The target is a bacterial chorismate mutase.

Target sequence: MTSAKPPEQCETMLEVRAGVDATDRELVALLVRRFGYMDAAARIKADRGAVRDEARKAEVLNNVARAAEEAGLDAKRIRAVWNELVEQSIAHELERWDEGHA

Starting binder sequence: QSEAARAAANALKARYEALLQLAKDNGIDEQTRSNLQRVIDYIEEHKDDEDIEEKLKPLREEAEYFEEDIEKEIAAQ

In silico complex, binder last:
Amino acid sequence: MTSAKPPEQCETMLEVRAGVDATDRELVALLVRRFGYMDAAARIKADRGAVRDEARKAEVLNNVARAAEEAGLDAKRIRAVWNELVEQSIAHELERWDEGHA
Amino acid sequence: QSEAARAAANALKARYEALLQLAKDNGIDEQTRSNLQRVIDYIEEHKDDEDIEEKLKPLREEAEYFEEDIEKEIAAQ
């Protein structure tokens, strides 16, 4: 699989789509690692109620919004994406917690 | 837990309650209202925790985001 062209060098939609598809594979690989930390959190947390931590969620969202601003991305859009990611992460962690403490 | 920490928690909770009411009165989307309600419930549940002041810090920052976002949406109506 050849590496995709940088975004600024794309001249065709074929090149754009190839770049997006390759980038999405890298993003999924990072998500695998991120969800691995949810698995670890599920093993460590003694109480099911500790899985949802709104103060920590707010901290995560604030951090990614700040990182987005520094990188030149729209912080509001990135915050919305991470809100969904964090909610899905909580749901996943609850499932793993239940399996490990059944 | 100190009286000051509990008062700060109650004040922030009231700030979020006002944001939720503002969102409801102006037809702001359900996801935003649900997120606000979750914070309200969290503060009430944890207001007597030893570490409540640390928990309030990120929630204060997030309140500013909600205020700005809701006000912009209202102005766009």

The structures and binding changes you'll see are a computer model's predictions, not laboratory observations.

## Mutant 1: Y42R/E61Q

We begin with Y42R/E61Q, on the binder's second and third helices, which came out far behind the start in the prediction. Y42 had hydrogen-bonded to the target's D53 and rested against D53, E54 and A55, while E61 had formed a salt bridge with target R66. The mutant could not be placed reliably, and this pairing couldn't tell us which replacement was responsible.

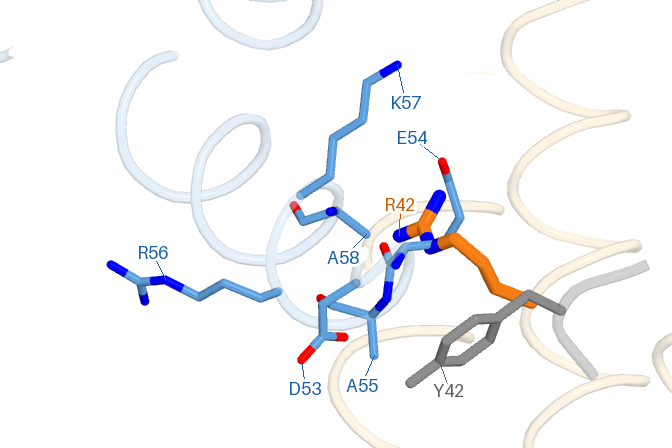
Y42R laid onto the earlier pose near target D53, E54 and A55, with the old side chain gray, the new one orange and target residues blue. Each close-up shows one of several predicted models, with close polar atoms joined by dashes; the description keeps to bonds found in a majority of the models.

## Mutant 2: N35Q

N35Q, on the starting design's second helix, was predicted to be harmless. Asparagine had only grazed the target, whereas the longer glutamine hydrogen-bonded to its E54 and K57. Those bonds brought no clear advantage, so N35 stayed.

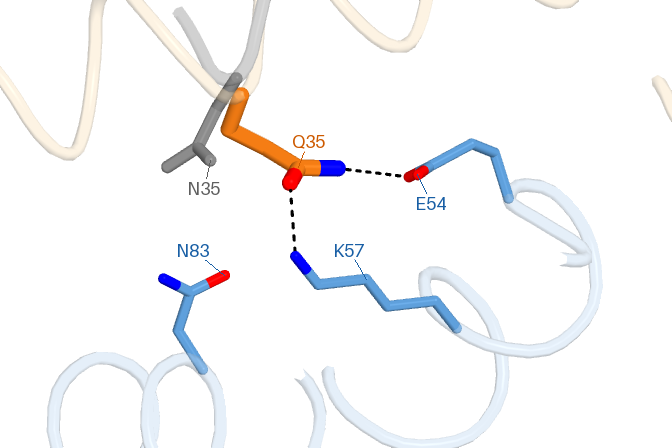
N35Q beside target E54, K57 and N83.

## Mutant 3: Y42L

Y42L alone was predicted to be very harmful, and no dependable binding arrangement emerged. Leucine is hydrophobic, but lacks tyrosine's flat ring and hydroxyl. The target's patch around D53 probably needed one or both.

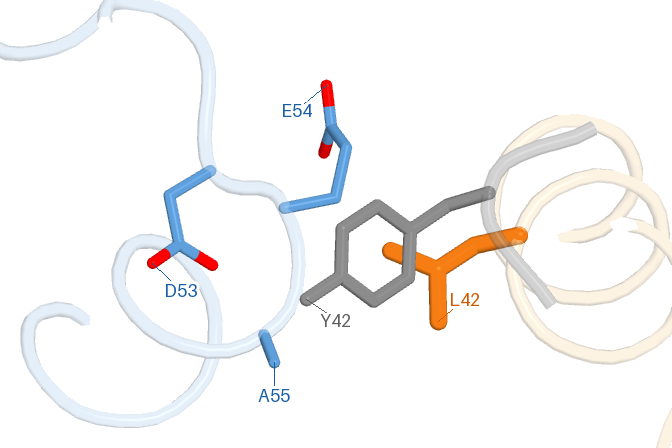
Y42L with target D53, E54 and A55.

## Mutant 4: R38H

R38H, also on the second helix, came out ahead in the prediction and became the best design so far. Arginine had paired with target E87, but sat near the target's positive R52 and K57. Histidine gave up that salt bridge, kept touching target E54 and hydrogen-bonded to R52. Being mostly neutral, it plausibly relieved the repulsion.

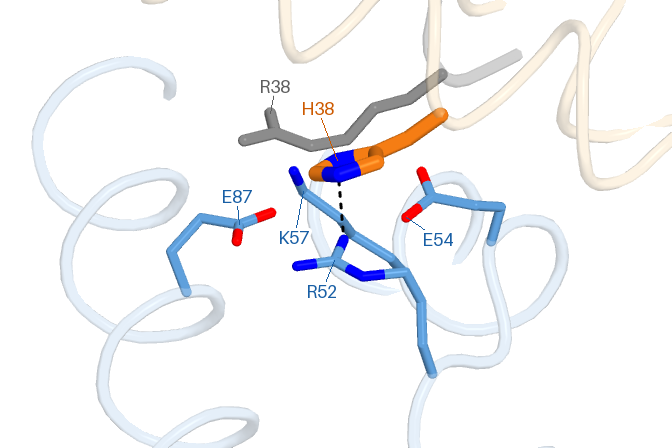
R38H among target R52, E54, K57 and E87.

## Mutant 5: Y42K

With H38 carried forward, Y42K fell far behind in the prediction. Again, the binder's placement became uncertain. You might expect lysine to suit the target's acidic D53 and E54, but charge apparently couldn't substitute for tyrosine's fit.

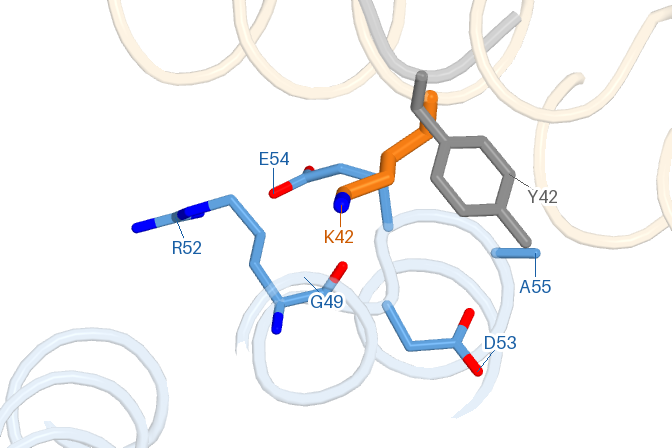
Y42K laid onto the earlier pose near target D53, E54 and A55.

## Mutant 6: E62Q/D69W

On the third helix, E62Q/D69W left the prediction about level and wasn't kept. Salt bridges to target R79 and K76 disappeared, although glutamine still touched target A58 and tryptophan lay against K76. Either those bridges mattered little, or gains and losses cancelled.

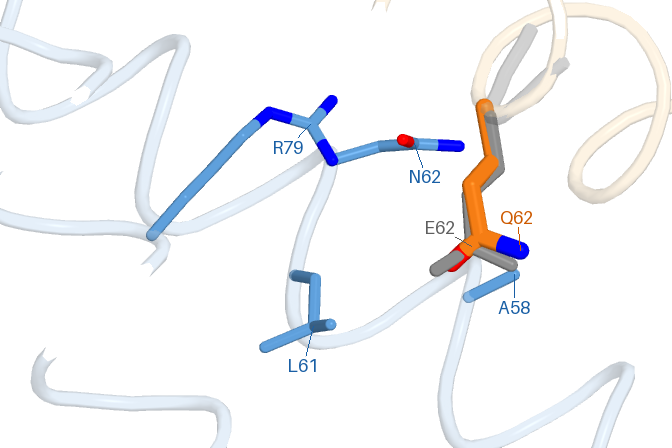
E62Q near target A58 and R79.

## Mutant 7: K55R/Y65H

Another third-helix pair, K55R/Y65H, was predicted to be very harmful. Arginine preserved the contact with target A55, and histidine stayed against target R79, even adding a hydrogen bond. The contacts didn't explain this loss.

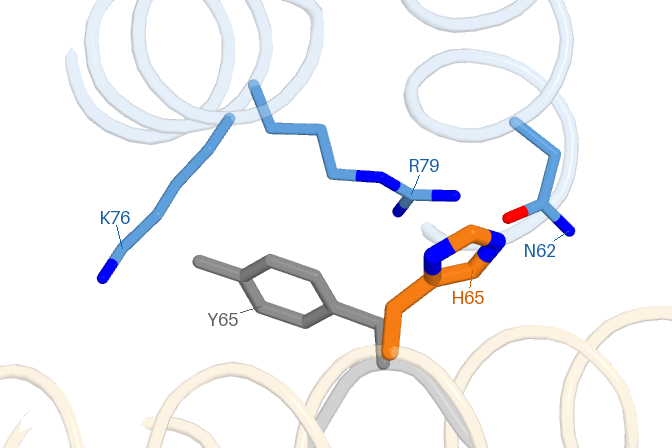
Y65H with target N62, K76 and R79.

## Mutant 8: N35L

The prediction put N35L far behind the best design so far. Asparagine had brushed the target's K57, N83 and E87, while leucine pressed against E87. A greasy side chain may have shielded that charge from water without offering a hydrogen bond in return.

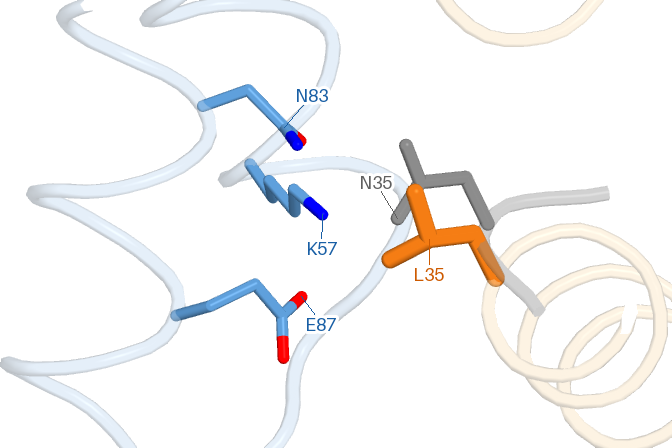
N35L beside target K57, N83 and E87.

## Mutant 9: E61Q/Y65N/D69E

E61Q/Y65N/D69E also came out far behind in the prediction. The binder kept its salt bridge to target K76, but lost the one to R66 and most of the packing against R79. Its P58 also lost a backbone hydrogen bond with target N62. No single replacement could be blamed.

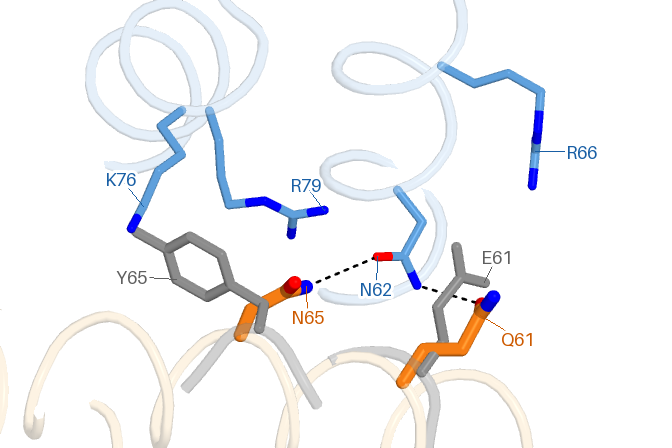
E61Q/Y65N near target N62, R66, K76 and R79.

## Mutant 10: Q31T/E62Q/K72E

Q31T/E62Q/K72E was predicted to be helpful, and all three joined H38 in the best design so far. On the third helix, K72 had made no lasting contact, but E72 paired with target K76. Q62 surrendered the bridge to target R79. On the second helix, T31 only skimmed target N83, while N35 gained a hydrogen bond to target K57. The charge reversal was an appealing explanation, though it wasn't tested alone.

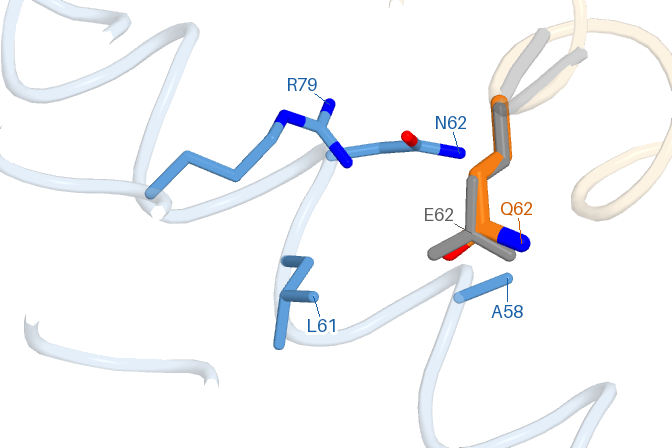
E62Q with target A58, L61, N62 and R79.

## Mutant 11: N10E

Over on the first helix, N10E made no real difference to the prediction and wasn't retained. Neither side chain engaged the target, so the added charge had no steady partner there.

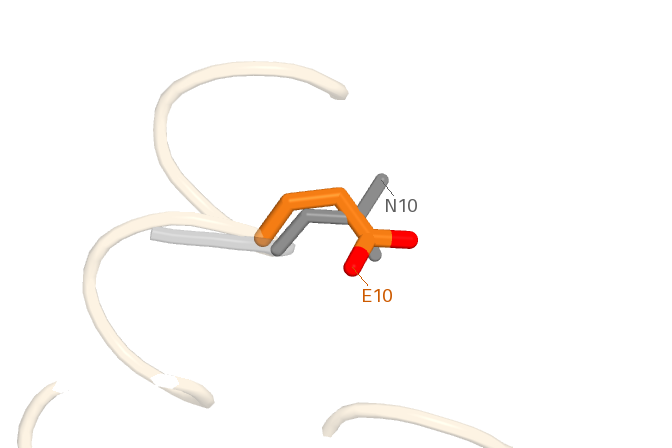
N10E, with no target residue close enough to draw.

## Mutant 12: A5G

A5G, on the same helix, was likewise predicted to be harmless. Neither residue held any target contact, and although the binder's N35 lost its hydrogen bond to target K57, that seemed to cost little. Alanine stayed.

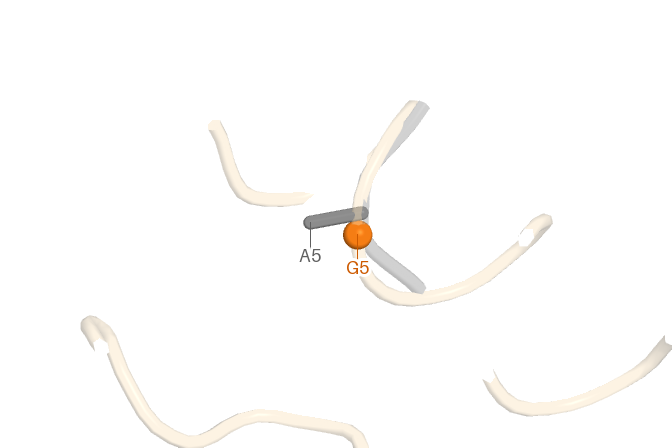
A5G, with no target residue nearby.

## Mutant 13: N10D/R33K/H38R

N10D/R33K/H38R came out behind in the prediction. The first two positions stayed off the interface. R38 recovered its bridge to target E87, but again sat near the target's R52 and K57. Renewed repulsion was the likely culprit, despite contacts gained elsewhere, since the opposite replacement alone had been favored.

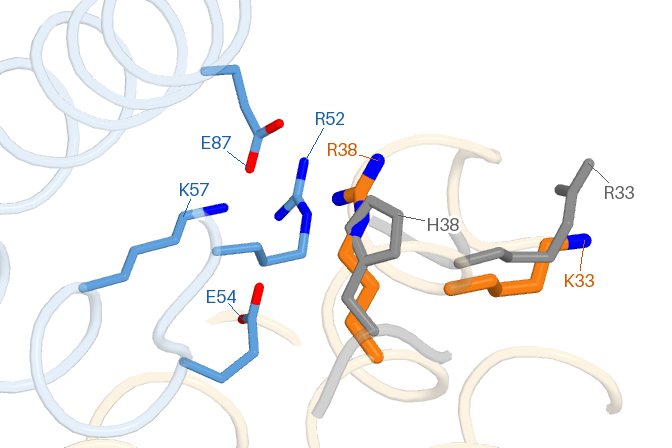
R33K/H38R, with target R52, E54, K57 and E87.

## Mutant 14: E64D

The prediction was essentially unmoved by E64D, which wasn't kept. This third-helix position had no stable contact with the target, whichever acidic side chain it carried.

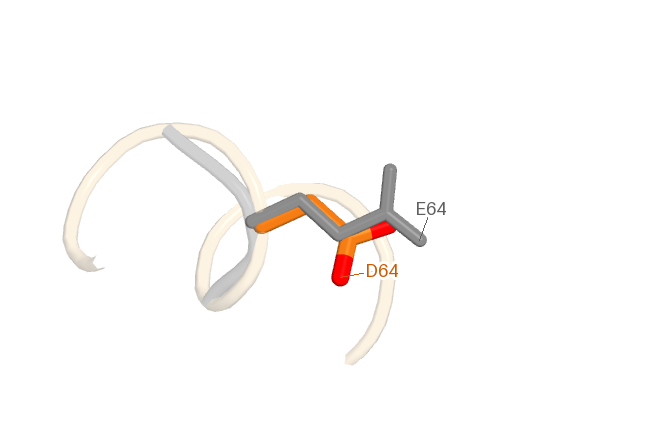
E64D, with no target residue in drawing range.

## Mutant 15: F66I/E73D

F66I/E73D, on the third helix, came out ahead in the prediction and became the best design so far. Neither original residue had engaged the target steadily. Now I66 grazed target R79 and D73 formed a salt bridge with target K76. The binder's D69 also paired with R79, and its Y65 reached target N62. Perhaps the helix settled more snugly, but the credit couldn't be divided.

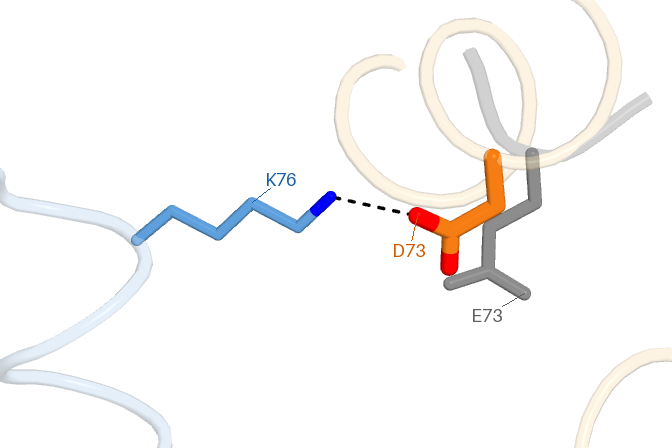
E73D beside target K76.

## Mutant 16: P58F/Y65W

P58F/Y65W was predicted to be severely harmful. On the third helix, proline had nestled against target A55, A58 and E59, with a backbone hydrogen bond to N62; phenylalanine kept only E59. Tryptophan retained target R79 but lost target N62 and A65. The larger rings apparently fitted this surface less closely.

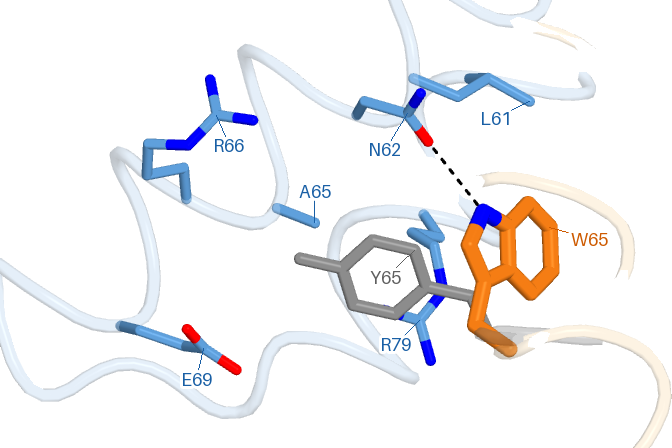
Y65W near target N62, A65 and R79.

## Mutant 17: H38F/Q62E/D73E

In the prediction, H38F/Q62E/D73E landed far behind. Phenylalanine touched target R52 and E54, as histidine had. E62 regained the bridge to target R79, while E73 lost the one to target K76. That loss, or a nonpolar ring among charges, might have hurt, but the effects weren't separated.

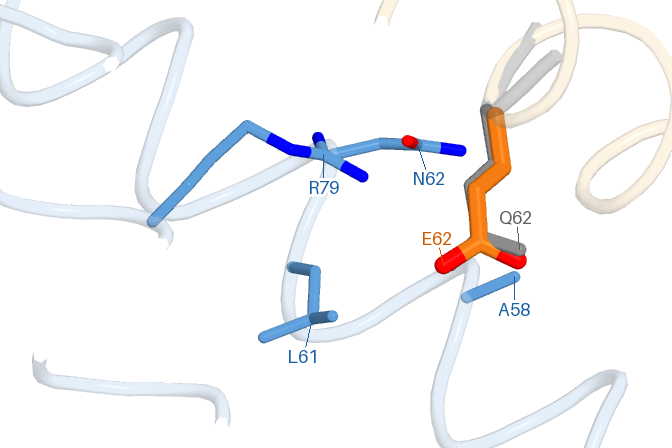
Q62E near target A58 and R79.

## Mutant 18: D69V

D69V alone was predicted to be harmful. Aspartate had leaned on target K76 and formed a salt bridge with target R79, whereas valine scarcely reached K76. This basic patch seemed to prefer an acidic partner here, at least in this design.

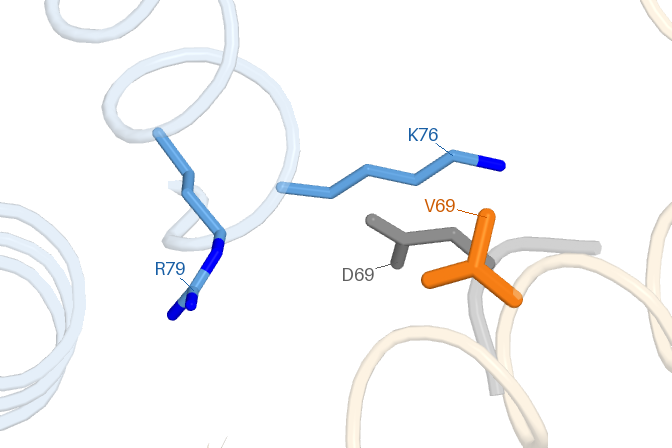
D69V with target K76 and R79.

## Mutant 19: E61Q

E61Q by itself was predicted to be harmless, and wasn't adopted. Glutamine stayed against target N62 but lost the bridge to target R66. That bridge looked dispensable, suggesting that the accompanying replacements drove the earlier losses involving E61Q, although the background had since changed.

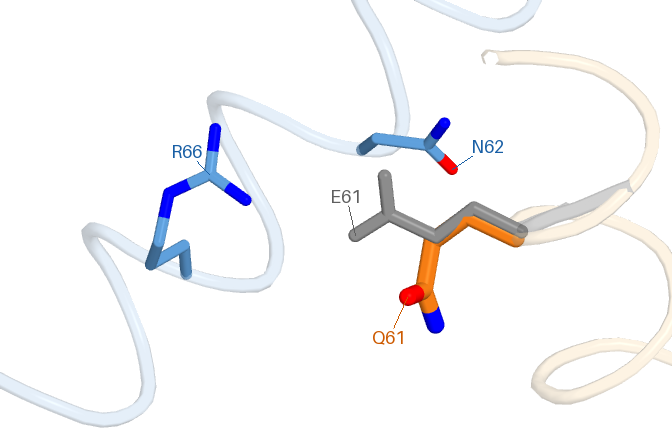
E61Q beside target N62 and R66.

## What the predictions favor

The best design overall was mutant 15, carrying Q31T/R38H/E62Q/F66I/K72E/E73D. It came out far ahead of the start in the prediction, with a confidently modelled interface.

Final binder sequence: QSEAARAAANALKARYEALLQLAKDNGIDETTRSNLQHVIDYIEEHKDDEDIEEKLKPLREQAEYIEEDIEEDIAAQ

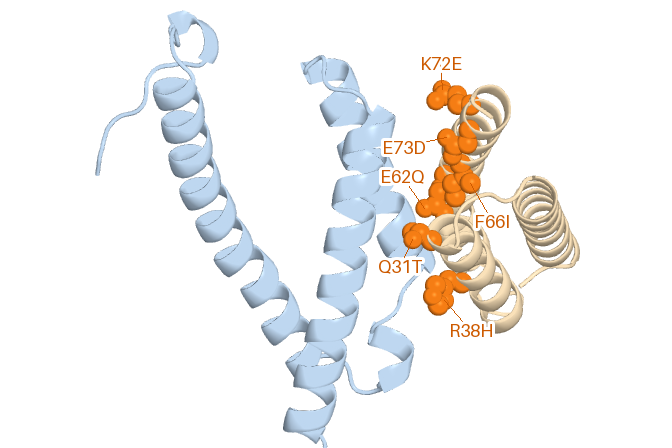
The final complex, with the target pale blue, the binder pale orange and side chains differing from the start as orange spheres.

So what does this target want? On the binder's second helix, the predictions favor tyrosine at 42, against target D53, E54 and A55, and histidine at 38, beside target R52. Position 35 suits a polar amide that can hydrogen-bond to target K57.

On the third helix, they favor keeping the close packing of K55, P58, L59 and Q62 around the target's A55 and A58, with Y65 against target N62, A65 and R79. Every mutant that replaced P58 or Y65 fell far behind, though neither was replaced alone. Position 61 accepts glutamate or glutamine. Farther along, the favored arrangement is acidic, with D69, E72 and D73 facing the target's K76 and R79.

The predictions argue against leucine or a positive side chain at binder position 42, arginine at 38, leucine at 35 and valine at 69. And an extra hydrogen bond or salt bridge did not, by itself, guarantee better predicted binding.